This site on a nuclear transport factor 2 family protein from Pseudoalteromonas xiamenensis poses a mixed chemical problem: acidic side chains, an arginine and aromatic rings share a surface made largely of strands and loops. The binder, a nanobody, has to accommodate both charge and grease. Every structure and binding outcome here is computed rather than measured.

Target: MDNRVAKFVENYNKLSKHELDRLNDMYHWNVRFQDPIHDIEGLDALRGYFSSLYQNLVHINFVVEHYFELEEFVFLYWTMNFRHQKLNGCKDILVSGHSHLVFEGEKVSYHRDYLDLGEMLYEHIPALGWVVKAIKKKASQ

Starting nanobody: QVQLVESGGALVQPGGSLRLSCAASGFIFSREGMRWYRQAPGKEREWVAGMFRDGSKTSYEDSVKGRFTISRDDARNTVYLQMNSLKPEDTAVYYCNVLYRGRYWGQGTQVTVSS

Folding the sequences together gives this model.
């Protein structure tokens, strides 16, 4: 992992509701950030999103298992382990995913996360989680 | 397929004006912010101006602030760069840019400011 990618991952793992200023070191002012349910333009909006996201997180950590870099394009394959006050009885949730990053110098201008929302969220909500798992099981047959 | 096609580059005298256009296709234009960059000979490509998708915010590199204006026409899928009070230092190839499923560039249009 080169210096800018390693620094980005280190900063990402050090983010917390009290350490969101690190986003200024990671992203350009005009960043485009996406995940399965969000499409965010600009660092100011991204900071607001992370502030909201991190209010109920007890712990979050990413382990990068594989990565590929081609010029400014970086593709990270990771496992995220987190605890959320309102999910899974505040027990560990493990989610695999990957990120498409575009670096512009030392900061990221484009970031898209790919992950299973059922695995991260819906499966850990009482009653709804049972329905989601049943649908996924039936779809796999 | 995403395509960005810049036009309007020309040779102009110092103090002159030009309007660059970038015609976009292959994506829903109104859902994307647009950006202009430039690359002078022997230098790295640098950001010049940007506009958020809803037009709510524009921003400019310090050396062009007050002289350049970015605008968009969603009906024509086109972003513009109005360049006034041009200086020899503005000589560059100008590129438009979109951050749509990564990053895309046009082929560029040459602007030359010389007496």
């Amino acid at each position: 992992m080169d210096n800018r990618v390693a620094k980005f991952v280190e900063n990402y793992n050090k983010l917390s509701k009290h350490e969101l200023d690190r986003l200024n070191d990671m992203y350009h002012w005009n960043v485009r950030f996406q995940d399965p349910i969000h499409d965010i333009e600009g660092l100011d909006a991204l900071r607001g999103y992370f502030s909201s996201l991190y209010q109920n997180l007890v712990h979050i950590n990413f382990v990068v298992e594989h990565y590929f870099e081609l010029e400014e394009f970086v593709f990270l394959y990771w496992t995220m382990n987190f605890r959320h006050q309102k999910l899974n009885g505040c027990k560990d949730i493990l989610v695999s995913g990957h990120s498409h990053l575009v670096f512009e110098g030392e900061k990221v201008s484009y970031h898209r996360d790919y992950l299973d929302l059922g695995e991260m969220l819906y499966e850990h909500i009482p009653a709804l989680g049972w329905v989601v798992k049943a649908i996924k099981k039936k779809a796999s047959q | 397929q995403v395509q960005l096609v810049e036009s309007g580059g020309a040779l102009v005298q110092p103090g002159g004006s030009l309007r660059l256009s970038c015609a976009a296709s292959g994506f829903i234009f109104s859902r994307e912010g647009m950006r202009w960059y430039r690359q002078a000979p022997g230098k790295e490509r640098e950001w010049v101006a940007g506009m958020f998708r809803d037009g709510s915010k524009t921003s400019y590199e310090d050396s062009v602030k007050g002289r350049f204006t970015i605008s968009r026409d969603d009906a024509r899928n086109t972003v513009y760069l109005q360049m006034n009070s041009l200086k020899p230092e503005d000589t560059a190839v100008y590129y438009c840019n979109v951050l749509y499923r990564g990053r895309y560039w046009g082929q560029g249009t040459q602007v030359t400011v010389s007496s």

Numbering runs sequentially along each chain, not by an antibody scheme.

## Candidate 1: positions 54, 99, 101

With D to S at position 54, L to F at 99 and R to D at 101, predicted binding ends up far worse than at the start. Binder L99, in CDR3, originally rests against target R32, S109 and Y110, but the mutant cannot be placed reliably. Phenylalanine may fit poorly there, though nothing isolates it.

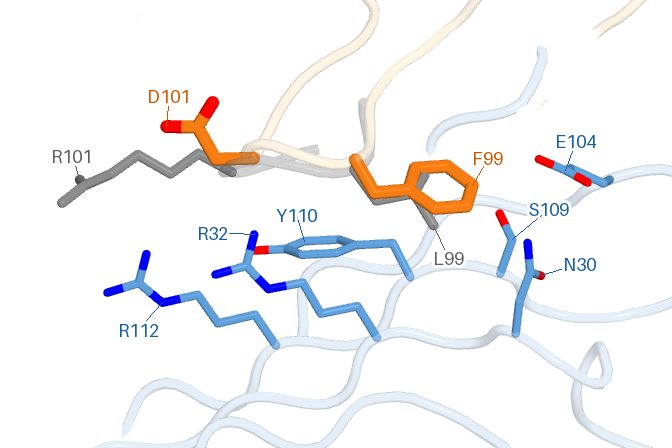
L to F at 99 and R to D at 101 near target R32, Y110 and R112, with old side chains gray, new ones orange and target residues blue. Throughout, dashed lines are the polar contacts of just the one model drawn; the text follows the consensus of the predictions, so the two can differ.

## Candidate 2: positions 52, 99, 102

Relative to the current lead, the variant with F to M at position 52, L to S at 99 and G to S at 102 is predicted to bind worse. The pose shifts. Binder M52 keeps contact with target E41 but loses W29 and G42, while binder S99 only grazes target R32. Lost nonpolar packing is a plausible cause.

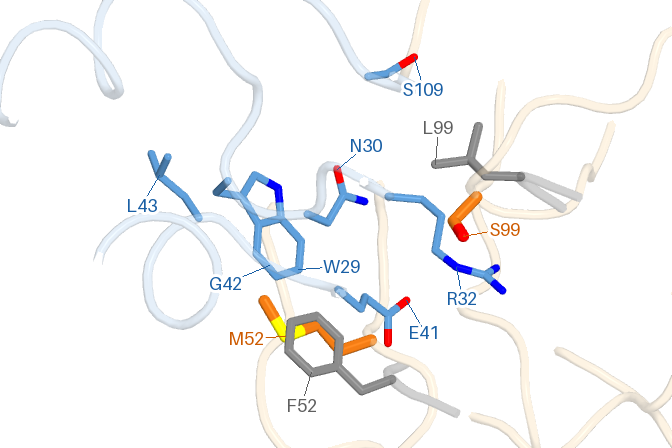
F to M at 52 and L to S at 99, with target W29, R32 and E41.

## Candidate 3: positions 100, 101

The variant with Y to F at position 100 and R to D at 101 is predicted to bind about as tightly as the lead, and is not kept. The new residues form backbone hydrogen bonds to target Y110 and H100 respectively, and a positive charge near target R112 disappears. However, binder L99 lets go of target R32, perhaps cancelling the gain.

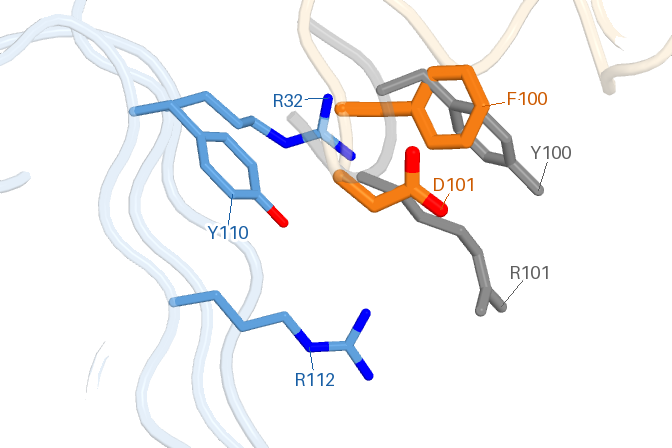
Y to F at 100 and R to D at 101, with target R32, Y110 and R112.

## Candidate 4: positions 56, 101

By the model's reckoning, S to N at position 56 with R to D at 101 makes a weaker binder. Position 56 has no steady contact either way, and binder D101 only brushes target F73. Binder R35 trades packing against target N30 for a salt bridge to E104, while CDR3 loses a hydrogen bond to target R32 and packing against V102. The cost may therefore be indirect.

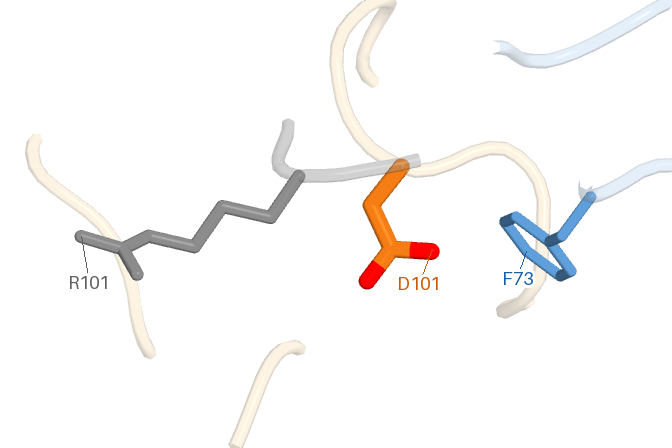
R to D at 101 near target F73, with the old binder overlaid on the new pose.

## Candidate 5: positions 99, 100

Modeled here are L to Y at position 99 and Y to R at 100, which appear to impair binding. Binder Y99 gives up target R32 but touches V102 and hydrogen-bonds to E104 and S109. Binder R100 adds a backbone bond to target Y110. These contacts do not readily explain the decline.

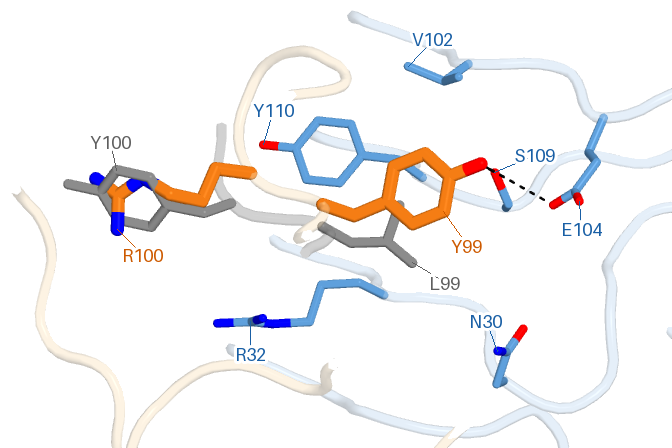
L to Y at 99 and Y to R at 100, with target E104, S109 and Y110.

## Candidate 6: positions 32, 35, 52

What E to D at position 32, R to I at 35 and F to N at 52 do to predicted binding is weaken it greatly. No dependable pose remains. The mutations put at risk, respectively, a salt bridge to target R32, a hydrogen bond to the N30 backbone and packing against W29.

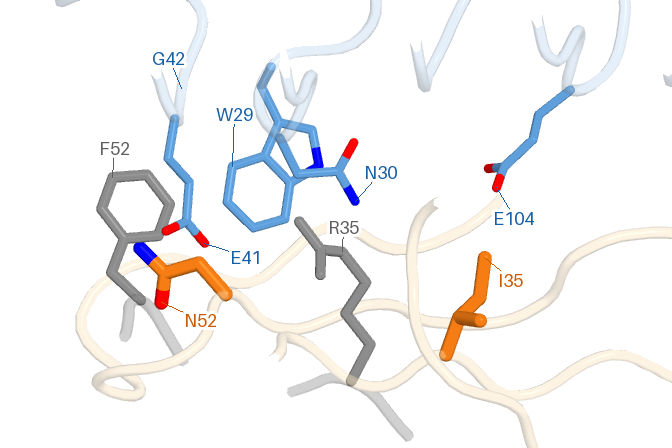
F to N at 52 and R to I at 35, with target W29, N30 and E41.

## Candidate 7: positions 31, 33, 52

As for R to K at position 31, G to I at 33 and F to S at 52, modeled binding ends up far worse, with no clear pose. In the lead, binder G33 makes a backbone hydrogen bond to target E41. Isoleucine could obstruct that approach, and serine offers little to replace the phenyl ring.

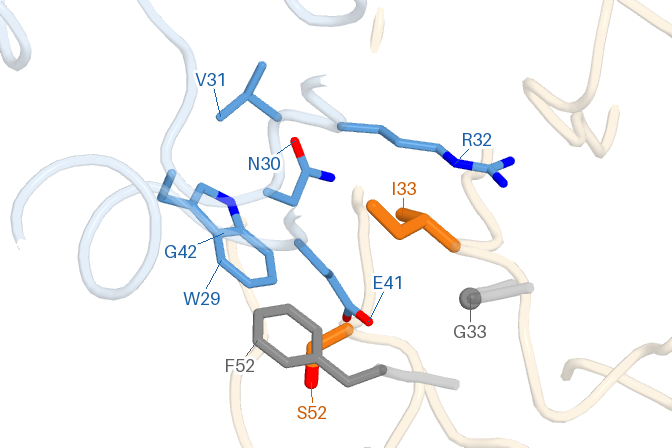
G to I at 33 and F to S at 52, with target W29, E41 and G42.

## Candidate 8: positions 32, 52

Relative to the lead, E to R at position 32 with F to D at 52 is expected to bind far worse. The placement is uncertain, but repulsion is a reasonable guess: arginine replaces the partner of target R32, and aspartate would sit near target E41.

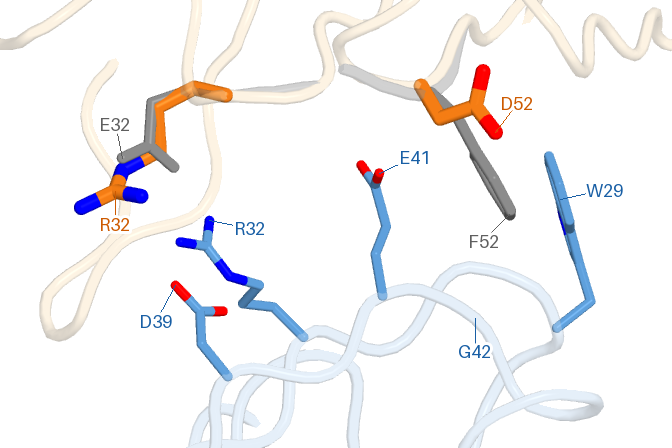
E to R at 32 and F to D at 52, overlaid on the earlier pose, with target W29, R32 and E41.

## Candidate 9: positions 52, 99

The variant with F to N at position 52 and L to K at 99 is predicted to bind far less tightly, and finds no convincing pose. Both hydrophobic contacts turn polar, and the lysine might also repel target R32.

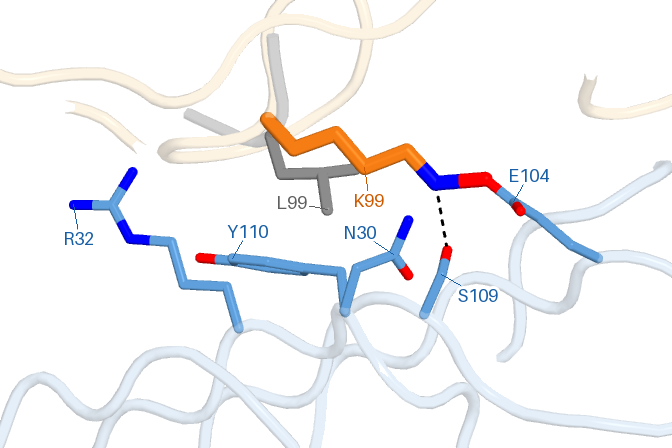
L to K at 99, with target R32, S109 and Y110.

## Candidate 10: positions 52, 59, 101

By the model's reckoning, F to L at position 52, S to E at 59 and R to D at 101 give a stronger binder. Binder L52 retains target W29, E41 and G42 and adds N30. Binder E59 lies against target W29 as serine did, and D at 101 removes the like charge near target R112. Leucine may fit this patch more neatly, but no single mutation can be credited. All three carry forward into the new lead.

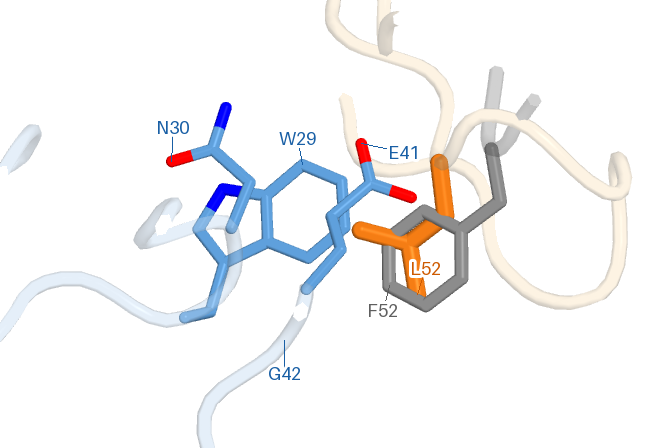
F to L at 52, with target W29, N30, E41 and G42.

## Candidate 11: positions 50, 52

Modeled next are G to S at position 50 and L to I at 52, which appear to impair binding severely. No trustworthy pose emerges. Binder G50 skims target W29 in the lead, so an added side chain could crowd the ring. Isoleucine's branch near the backbone might also spoil leucine's fit.

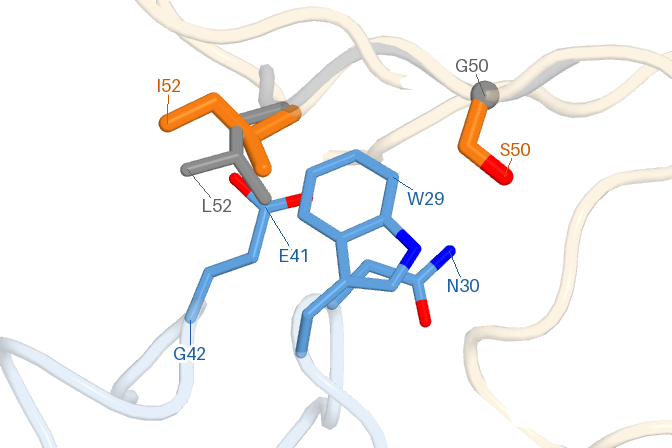
G to S at 50 and L to I at 52, overlaid on the earlier pose, with target W29, N30 and E41.

## Candidate 12: positions 58, 99

What T to V at position 58 and L to V at 99 do to computed binding is weaken it sharply. Position 58 still just grazes target W29. Binder V99 loses firm contact with target S109, and binder R103 loses its salt bridge to target E104. Valine may be too short.

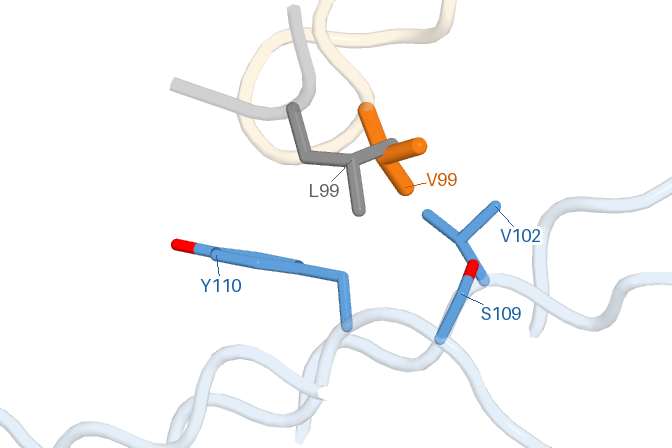
L to V at 99, with target V102, S109 and Y110.

## Candidate 13: positions 53, 100

With R to N at position 53 and Y to L at 100, predicted binding ends up far worse. Binder N53 still hydrogen-bonds to target E41, but arginine's salt bridges to D39 and E41 are gone. Since binder L100 hardly reaches target Y110, the lost charge pairing is the likelier cause.

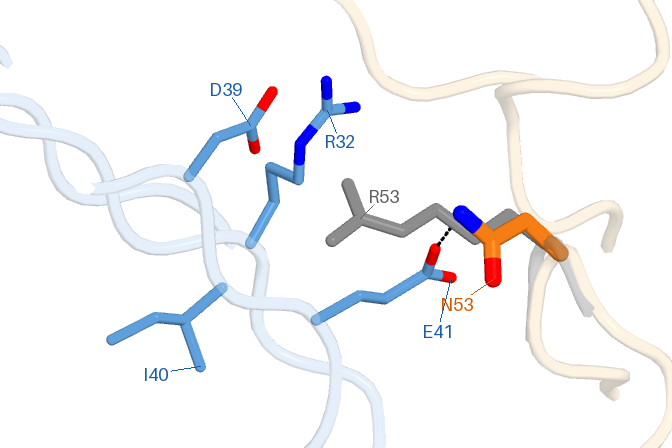
R to N at 53, with target R32, D39 and E41.

## Candidate 14: positions 102, 103

Relative to the current lead, G to F at position 102 with R to M at 103 is predicted to bind better, and both are kept. Where glycine made only glancing contacts, binder F102 lies against target F73. Binder M103 gives up F73 and the E104 salt bridge but still touches target V102 and E104. Binder Y100 and D101 gain backbone bonds to target Y110 and H100, suggesting a better-seated CDR3.

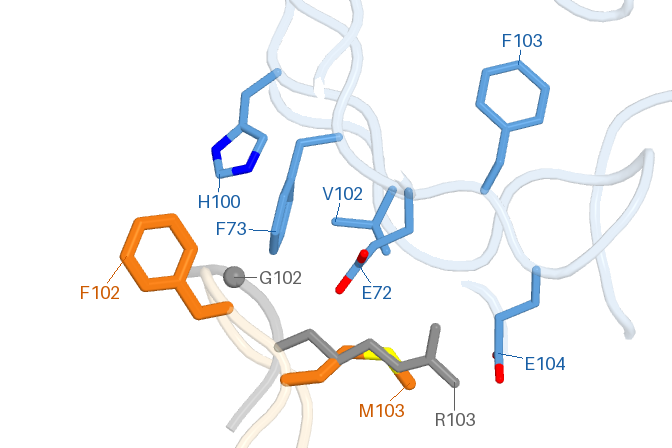
G to F at 102 and R to M at 103, with target F73, V102 and E104.

## Candidate 15: positions 33, 52

The variant with G to R at position 33 and L to Y at 52 is expected to bind far less tightly than the lead, and has no reliable pose. Both original residues contact target E41, so larger replacements may overcrowd that spot.

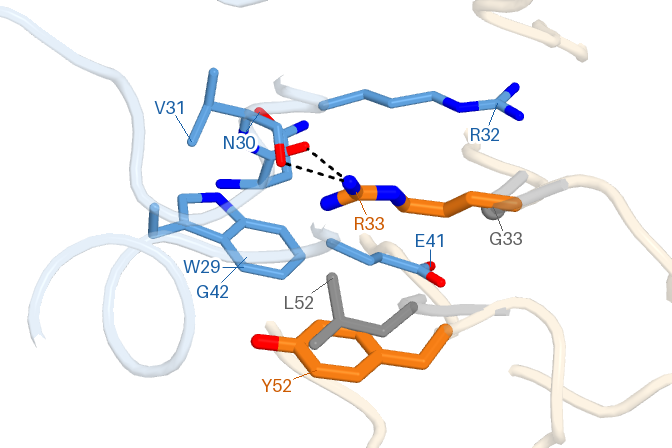
G to R at 33 and L to Y at 52, with target W29, R32 and E41.

## What the predictions favor

The best design is candidate 14, which combines L52, E59, D101, F102 and M103. It is predicted to bind far better than the start, with moderate confidence in the interface.

Final nanobody: QVQLVESGGALVQPGGSLRLSCAASGFIFSREGMRWYRQAPGKEREWVAGMLRDGSKTEYEDSVKGRFTISRDDARNTVYLQMNSLKPEDTAVYYCNVLYDFMYWGQGTQVTVSS

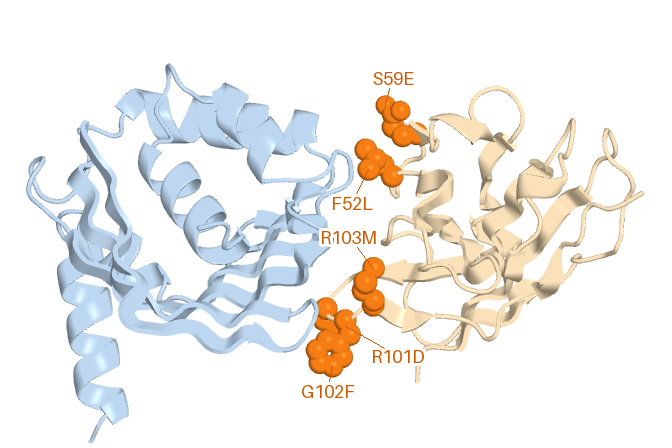
The final complex, with the target pale blue, the binder pale orange and side chains changed from the start as orange spheres.

In CDR1 and CDR2, the predictions favor an acid at binder position 32 facing target R32, glycine at 33 beside target E41, and arginine at 53 pairing with target D39 and E41. Leucine at 52 covers target W29 alongside binder W47, K57 and E59. Binder R35 and Y37 supply polar partners for target E104.

In CDR3, they favor leucine at 99, backbone hydrogen bonds from 100 and 101, and hydrophobic residues at 102 and 103 against target F73 and V102.

They disfavor bulk at 33, polar residues at 52, loss of the charge at 53, and smaller, charged or aromatic replacements at 99. Because the mutations come in groups, each of these preferences remains an inference.